The surface this nanobody covers takes in a helix, the face of a few strands and the loops on either side. It belongs to NatE, an N-terminal methionine N(alpha)-acetyltransferase from Bdelloidea, shown here as what may be a single domain.

Target: MIEISYNLNYQLSHLENLLLPLFRKHYDNDSLRVTIESANYIWCAYENHQCVGCALMTDIGSYDGLYIILFGVSESLQRRGLGTRLLKKIIKWSRKNKHRFIYLHTEYDNESAIKLYEKAGFQKQFDHPDYMKELPQFDYNVLPMLLLIK

Starting nanobody: QVQLQESGGGLVQTGGSLRLSCKASGRTFSLYLTAWSRQAPGKQREFVASITRTIPILYYSGSVKGRFTVSRDNAKETVYLQMNDLKPEDSAVYYCAAKTSRSGRFGESDFAYWGRGTQVTVSS

Backbone model:
């Protein structure tokens, strides 16, 4: 049984074991630890006391928005709906907590992540509405995606 | 090219506060992230805090989280480090650094631009 929850009392090593292999292109041990410890919100999926899915998120200043810093699912569980389940829980929680949007970046060639985010309602975003002009309009080396929360 | 200039260092008593500034000039639109690092005599340079340029994502080392706050003023092209509840262990030269790369790494070689540093001394 996979349990998904908002986890304030996470075990750092469990998150590192999941995330470092997934993100070693851009992170080393020290920087991943800083990133995990700096996140405002951490959502975890656990199976048999192992972290098999994780989202690290932060507030976007005074805009009542969320940014997904890292989103990862165990390679053995990819394409088995865990990413969708995790995102759905996060979106529902975000709506309940009155967030206005969720924002993220992903690589242009990461087709599986793009499809996952689009299925959850994210849209590819190359320009932002005027009220969100401080979002990264200068960083088009990665694909910005935005979900507006009603 | 980007130039970075720190200011605001000085002598302060334990428990006191200081606010550091890092003014950026030049082609600042190319920057992804600006960071504060520090180096005490005889020690390796260590990451302190950082903020991304467009979305203000804030990162803190464990040693300063809860006591230090990084922020920015877009109009002034300035990044700030508000240091509260200062301890003798915080004494160091504080450097501003910036990079264009989106990598999450914060090693010294991952930053293309560095300021000259500003001294912070916390007395007992």
């Amino acid at each position: 049984m996979i349990e998904i929850s908002y986890n304030l009392n996470y075990q750092l090593s469990h998150l590192e074991n999941l995330l470092l292999p997934l993100f070693r292109k851009h992170y080393d041990n020290d920087s991943l630890r800083v990133t995990i410890e700096s996140a405002n919100y951490i959502w975890c999926a656990y199976e048999n006391h192992q972290c098999v899915g994780c989202a690290l998120m932060t507030d976007i200043g005074s805009y009542d928005g969320l940014y997904i810093i890292l989103f990862g699912v165990s390679e053995s569980l990819q394409r088995r709906g865990l990413g969708t389940r995790l995102l759905k829980k996060i979106i529902k929680w975000s709506r309940k907590n009155k967030h206005r949007f969720i924002y993220l970046h992903t690589e242009y060639d990461n087709e599986s992540a793009i499809k996952l985010y689009e299925k959850a309602g994210f849209q590819k975003q190359f320009d932002h509405p005027d009220y969100m002009k401080e979002l990264p309009q200068f960083d088009y080396n990665v694909l910005p995606m935005l979900l507006l929360i009603k | 090219q980007v130039q970075l200039q720190e200011s605001g260092g000085g002598l302060v008593q334990t428990g006191g506060s200081l606010r550091l500034s890092c003014k950026a000039s030049g082609r600042t639109f190319s920057l992804y992230l600006t960071a504060w690092s520090r180096q005490a005599p005889g020690k390796q340079r260590e990451f302190v805090a950082s903020i991304t340029r467009t979305i203000p994502i804030l990162y803190y080392s464990g040693s300063v989280k809860g006591r230090f706050t990084v922020s920015r003023d877009n109009a002034k092209e300035t990044v700030y480090l508000q240091m509260n509840d200062l301890k003798p262990e915080d004494s160091a030269v504080y450097y501003c650094a910036a990079k264009t790369s989106r990598s999450g790494r914060f090693g010294e070689s991952d930053f293309a631009y560095w300021g000259r540093g500003t001294q912070v001394t916390v007395s007992s």

Every structure and outcome here is a computational prediction, and none comes from an assay. Numbering runs sequentially along each chain, with no antibody scheme. All substitutions are in the binder, and each step is compared with the parent sequence, the best design so far, which stays in place unless beaten.

Q: How does p.Phe29Tyr/p.Ile55Met/p.Gly104Ser change binding to the target?

A: It sharply erodes predicted binding, and no reliable pose emerges. In the parent, Ile55 in CDR2 rests against target Tyr67, Tyr103 and Pro136, while Gly104 in CDR3 hydrogen-bonds backbone to backbone with target His26. Phe29 in CDR1 has no lasting contact. Serine may crowd the backbone pairing, but the substitutions cannot be judged separately.

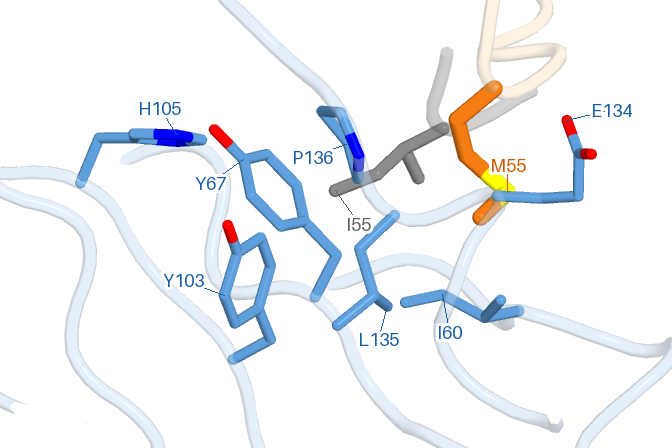
The p.Ile55Met site near target Tyr67, Tyr103 and Pro136, with the old side chain gray, the new one orange and target residues blue. In every panel, a dashed line is a polar contact in that particular model; the description keeps to bonds found in a majority of the models.

Q: Can p.Thr54Tyr/p.Arg102Tyr/p.Arg105Leu be regarded as beneficial?

A: No, it is predicted to be highly detrimental, leaving the pose uncertain. Binder Thr54 only grazes the target, but Arg102 forms a salt bridge with target Asp139, and Arg105 hydrogen-bonds to the backbones of target Lys25 and His26. Neither replacement in CDR3 keeps arginine's charge or reach, though any of the changes could be responsible.

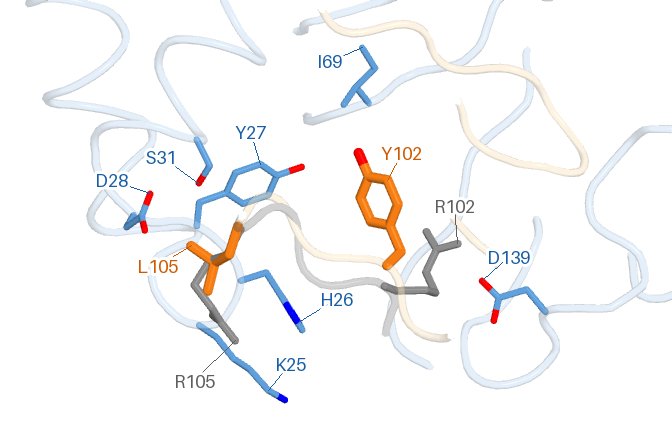
Substitutions p.Arg102Tyr/p.Arg105Leu, overlaid on the parent's pose, near target Lys25, His26 and Asp139.

Q: So if I introduce p.Tyr59Glu, does binding go down?

A: Yes, predicted binding drops steeply, with no dependable placement. Tyr59 in CDR2 lies against Thr35 and Ser38 of the target helix. Glutamate removes the broad ring and brings a negative charge near target Glu37, both plausible costs.

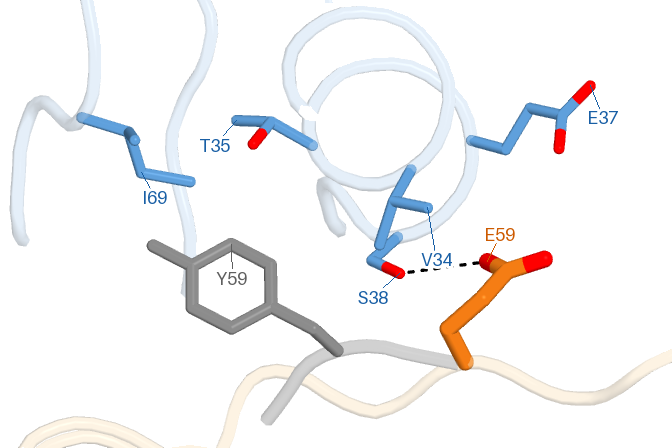
Substitution p.Tyr59Glu beside target Thr35, Glu37 and Ser38.

Q: Claim: the p.Tyr32Phe/p.Arg102Phe/p.Ser103Phe variant binds better than the parent sequence. Agree or disagree?

A: Disagree; it is predicted to bind far worse, and its pose is unresolved. Binder Tyr32 and Ser103 only brush target Asp139 and His26, respectively, and Arg102 holds the salt bridge. Adjacent phenylalanines might overcrowd CDR3, but no substitution is isolated here.

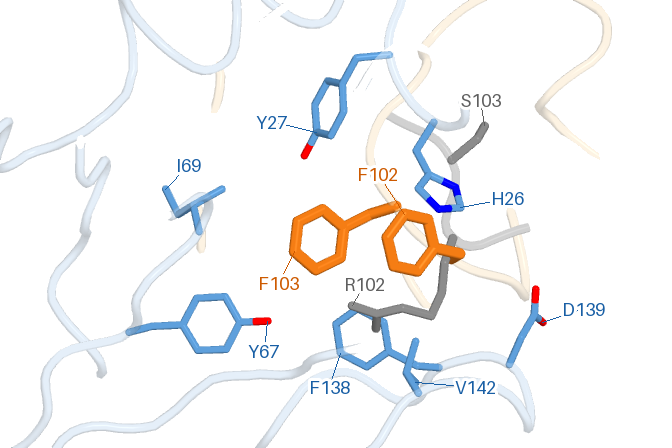
Substitutions p.Arg102Phe/p.Ser103Phe near target His26, Asp139 and Val142.

Q: What does p.Thr54Gln do to binding?

A: It greatly weakens predicted binding. Thr54 in CDR2 lightly touches target Pro136 and Phe138; glutamine instead skims target Glu134, and the pose shifts. Its flexible polar chain seems to find little support along this loop.

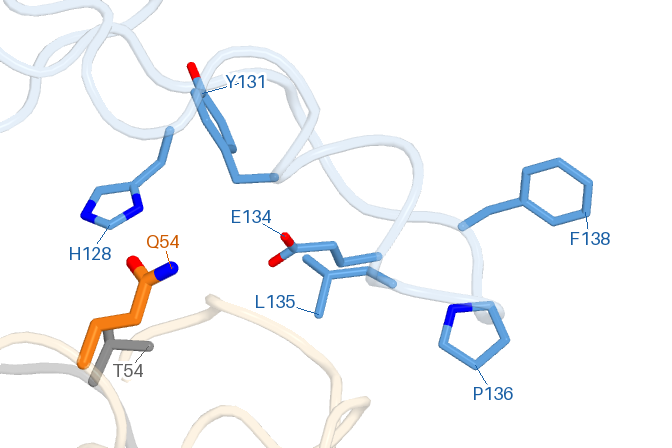
Substitution p.Thr54Gln near target Glu134, Pro136 and Phe138.

Q: Is p.Ile55Leu/p.Pro56Gly/p.Arg102Phe beneficial for engaging the target?

A: Yes, it is predicted to be highly beneficial, and it becomes the parent sequence. Binder Leu55 keeps the packing on target Tyr67 and Tyr103, though not Pro136. Position 56 has no stable contact before or after. Binder Phe102 gives up the salt bridge, retains target Val142, and adds packing on target His105 and a backbone hydrogen bond to target His26.

A ring may suit this partly nonpolar patch, and glycine may relax CDR2, but the credit belongs to the combination. The same Phe102 fared badly alongside different substitutions.

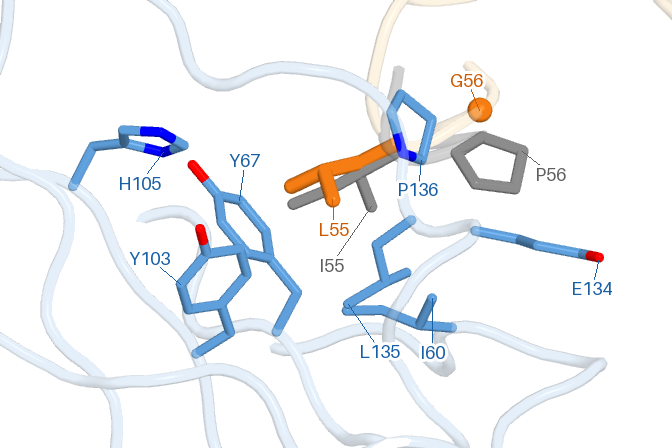
Substitutions p.Ile55Leu/p.Pro56Gly near target Tyr67, Tyr103 and Pro136.

Q: If I now introduce p.Phe106Val, does binding fall?

A: Yes, by a wide margin in the prediction. Phe106 in CDR3 covers target Ser31 and Val34, whereas valine scarcely reaches Ser31. Binder Thr54 and Phe102 pick up contacts along target residues 134 to 138, but Phe102 loses target His26 and His105, and binder Arg105 loses target Asp28. The large ring probably seats the whole loop.

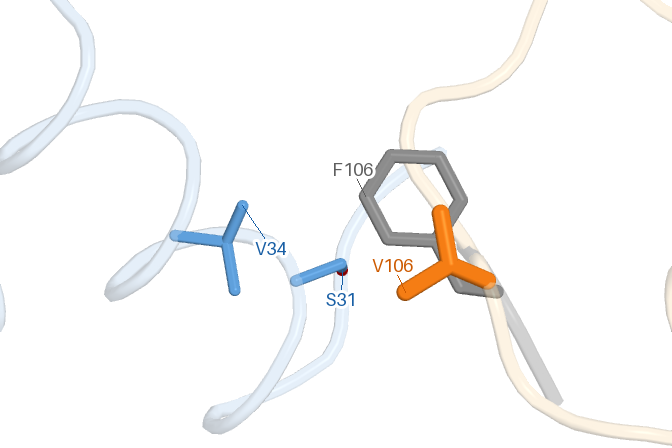
Substitution p.Phe106Val opposite target Ser31 and Val34.

Q: Claim: p.Arg105Lys makes a better binder. Do you agree?

A: No; it is expected to bind much worse. Lysine keeps the backbone pairing with target His26 and the packing on target His26 and Tyr27, but loses the hydrogen bond to target Lys25's backbone and the contact with target Asp28. Since the charge is unchanged, arginine's broad, hydrogen-bonding guanidinium group appears to matter.

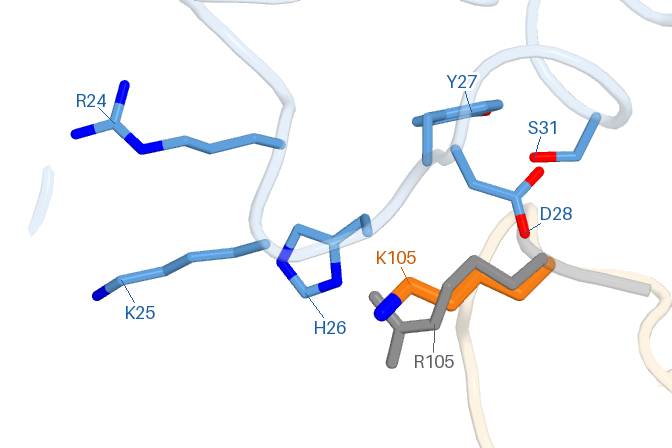
Substitution p.Arg105Lys alongside target Lys25, His26, Tyr27 and Asp28.

Q: How does p.Leu55Tyr/p.Phe102Ile/p.Ser103Arg affect binding?

A: It severely erodes predicted binding, and no credible complex forms in the model. Tyrosine adds bulk where binder Leu55 fits against target Tyr67 and Tyr103, isoleucine removes the ring lying on target His105, and arginine enlarges a residue that just grazes target His26. Each is a possible culprit.

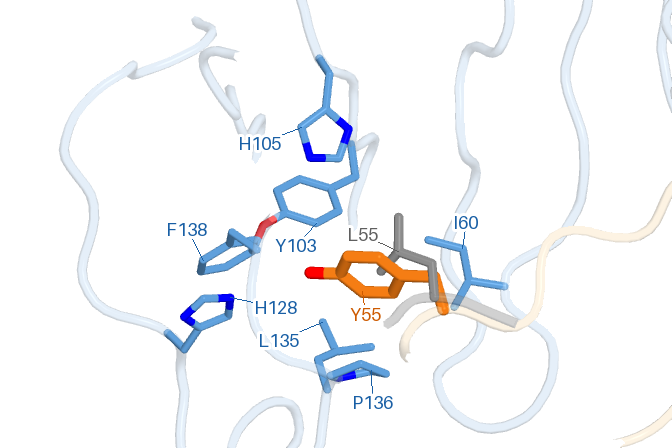
Substitution p.Leu55Tyr, overlaid on the parent's pose, near target Tyr103, Leu135 and Pro136.

Q: Can p.Tyr59Ser be counted as beneficial?

A: No, it is computed to be very detrimental, without a trustworthy pose. Serine keeps a hydroxyl but cannot span target Thr35 and Ser38 as tyrosine does. As it adds no charge, the missing ring may explain the glutamate result too.

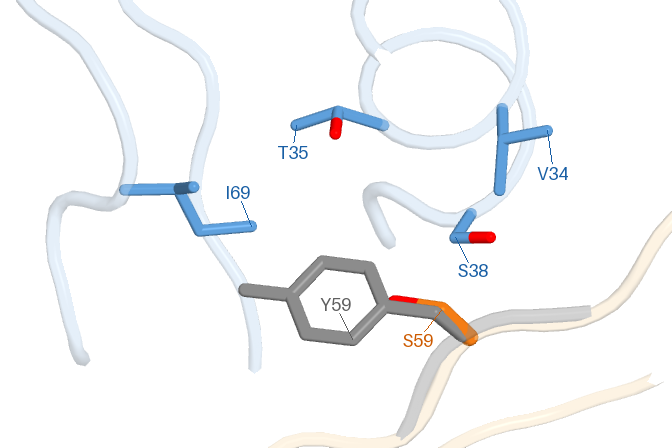
Substitution p.Tyr59Ser, overlaid on the parent's pose, facing target Thr35 and Ser38.

Q: So with p.Gly104Ser/p.Arg105Ile/p.Phe106Leu, does binding go down?

A: Yes, predicted binding plunges, and the placement is uncertain. This stretch of CDR3 pairs with target His26's backbone and packs against target Tyr27, Asp28, Ser31 and Val34. The variant gives up glycine's compactness, the guanidinium and the ring together, so the loss cannot be apportioned.

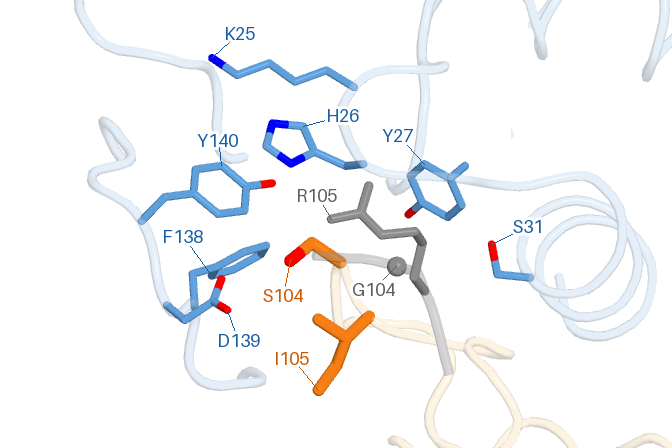
Substitutions p.Gly104Ser/p.Arg105Ile near target Lys25, His26 and Tyr27.

Q: Claim: the p.Gly104Phe variant outperforms the parent sequence. Agree or disagree?

A: Disagree; modelled binding is far worse, with no settled pose. Binder Gly104 meets target His26 through backbone alone. That close approach may leave no room for a side chain, or need a conformation that glycine adopts most easily. Either would fit the variants carrying Ser104.

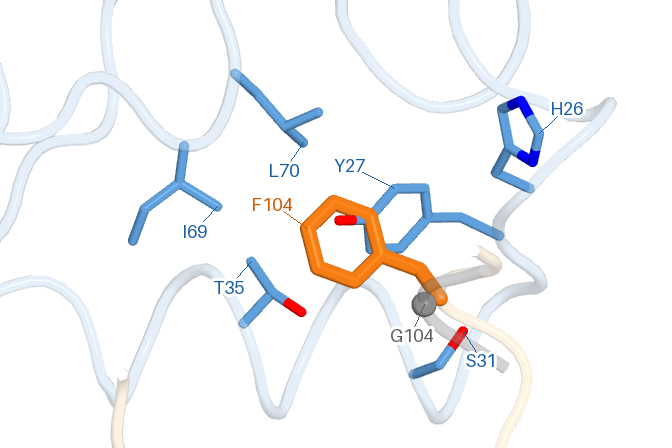
Substitution p.Gly104Phe, overlaid on the parent's pose, near target His26, Tyr27 and Ser31.

Q: How does p.Phe102Asn change binding?

A: It cuts predicted binding heavily. Asparagine packs against target Phe138 and Tyr140 and hydrogen-bonds to the latter, abandoning target His26, His105 and Val142. Binder Arg105 also slips off target Asp28. The new polar contact apparently cannot replace the ring's fit.

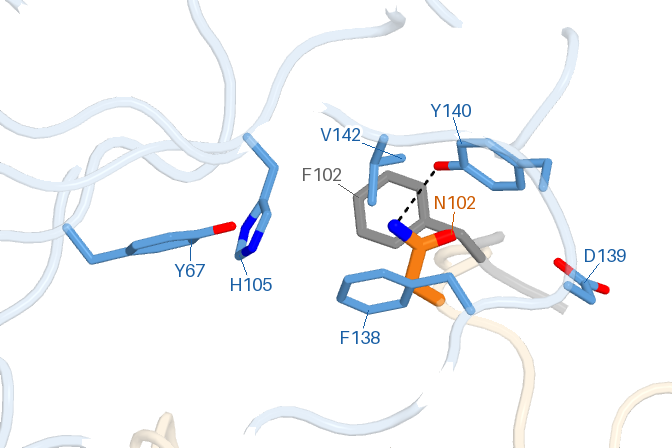
Substitution p.Phe102Asn among target His105, Phe138, Tyr140 and Val142.

Q: Is p.Leu31Ile beneficial?

A: No, it is predicted to be strongly detrimental. Neither side chain at this CDR1 position makes lasting contact with the target, so direct contacts do not explain it. The effect may travel through CDR3: binder Phe102 loses its hydrogen bond to target His26, while binder Arg105 leaves target Asp28 and bonds to target Arg24's backbone.

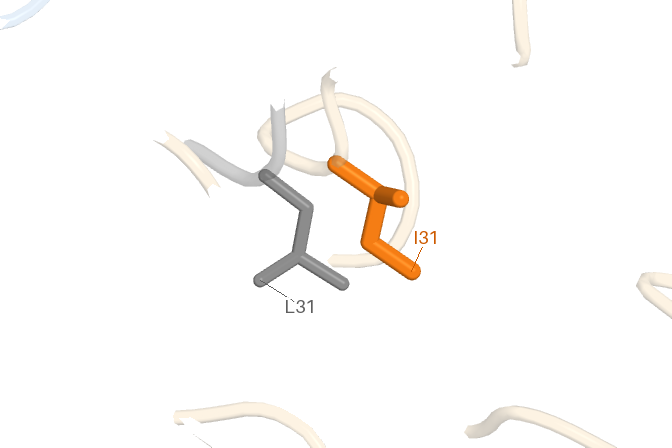
Substitution p.Leu31Ile, with no target residue near enough to be drawn.

Q: If I introduce p.Thr54Arg/p.Phe102Trp/p.Arg105Asp, does binding drop?

A: Yes, drastically in the model, which finds no convincing pose. Larger side chains replace binder Thr54, now resting on target Pro136, and binder Phe102. Aspartate at binder position 105 puts a negative charge beside target Asp28. Repulsion is plausible, but crowding could contribute too.

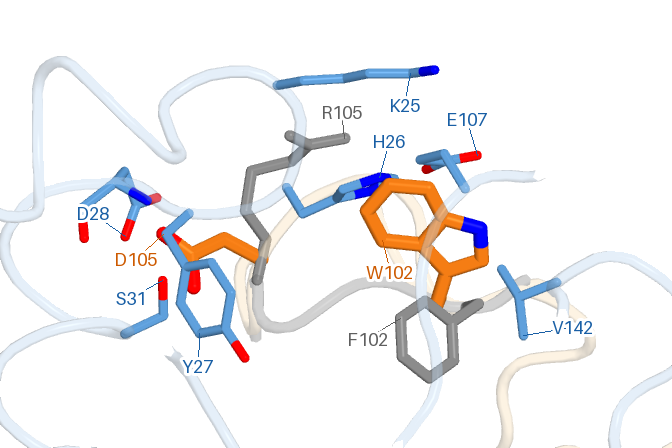
Substitutions p.Phe102Trp/p.Arg105Asp, overlaid on the parent's pose, near target His26, Asp28 and Val142.

Q: Claim: p.Phe102Leu/p.Arg105Glu/p.Phe106Arg gives a better binder. Would you agree?

A: No; it is predicted to bind far worse, and cannot be placed reliably. It removes the rings that meet target His105 and Val34, and reverses the charge beside target Asp28. Each position has already proved sensitive to a lone substitution, so all may contribute.

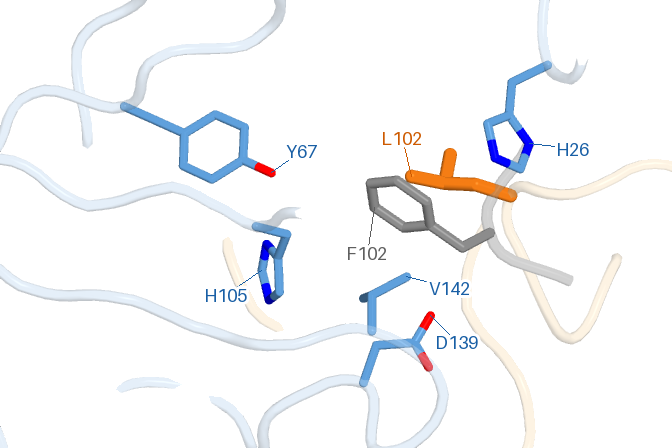
Substitution p.Phe102Leu, overlaid on the parent's pose, near target His26, His105 and Val142.

Q: What does p.Thr54His do to binding?

A: It boosts predicted binding, and the variant becomes the parent sequence. Threonine packs only on target Pro136; histidine keeps that contact, adds target Phe138 and Tyr140, and hydrogen-bonds to Tyr140. A compact polar ring seems to suit this aromatic loop better than flexible glutamine. Tyrosine and arginine appear here only in combinations, so their own effects remain unknown.

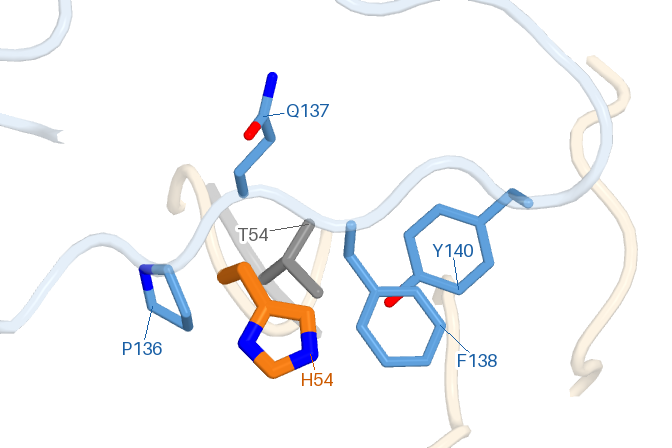
Substitution p.Thr54His beside target Pro136, Phe138 and Tyr140.

Q: Can p.Tyr59His be regarded as beneficial?

A: No, it is expected to be very detrimental. Histidine packs on target Val34 and Thr35 and hydrogen-bonds to Thr35, but loses target Ser38, while binder Phe106 loses target Asp30. As with glutamate and serine, the smaller residue seems unable to match tyrosine's coverage of the helix.

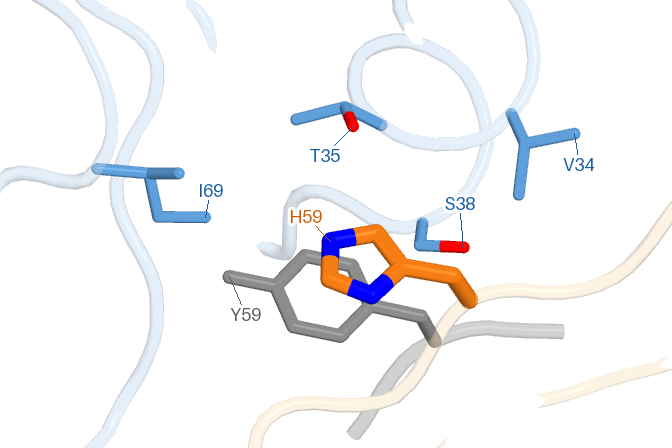
Substitution p.Tyr59His facing target Val34, Thr35 and Ser38.

The best design overall carries p.Thr54His/p.Ile55Leu/p.Pro56Gly/p.Arg102Phe. It is predicted to bind far better than the starting nanobody, with a confidently modelled interface.

Final nanobody: QVQLQESGGGLVQTGGSLRLSCKASGRTFSLYLTAWSRQAPGKQREFVASITRHLGILYYSGSVKGRFTVSRDNAKETVYLQMNDLKPEDSAVYYCAAKTSFSGRFGESDFAYWGRGTQVTVSS

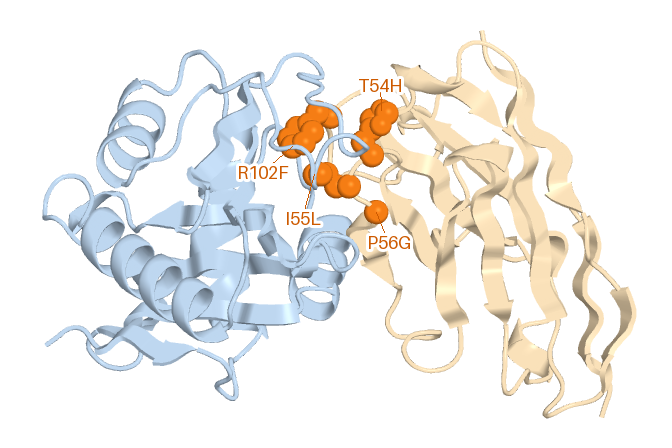
The final complex, with the target pale blue, the binder pale orange and side chains that differ from the start as orange spheres.

What does this target want from a binder? Along its helix, the predictions favor large aromatics: binder Tyr59 over target Thr35 and Ser38, and binder Phe106 over target Asp30, Ser31 and Val34. Framework residues Phe47, Tyr60 and Lys65 also meet this helix, though they are untested. At the target loop around His26, the predictions favor binder Gly104 and Arg105, which pair with its backbone.

On the strands, they favor nonpolar packing, with binder Leu55 and Ile57 against target Tyr67 and binder Phe102 against target His105 and nearby Val142. Leu55 and Phe102 arrive together with Gly56, so their individual shares of the gain are unknown. At the target loop bearing Pro136, Phe138 and Tyr140, they favor the small hydrogen-bonding ring of binder His54, with binder Phe29, Leu31 and Tyr32 also in contact.

The predictions argue against shrinking the binder's rings at 59, 102 or 106, adding bulk at 104, or placing glutamine at 54. Even conservative swaps, such as lysine at 105 or isoleucine at 31, can be costly, and a new hydrogen bond need not repay the packing it displaces.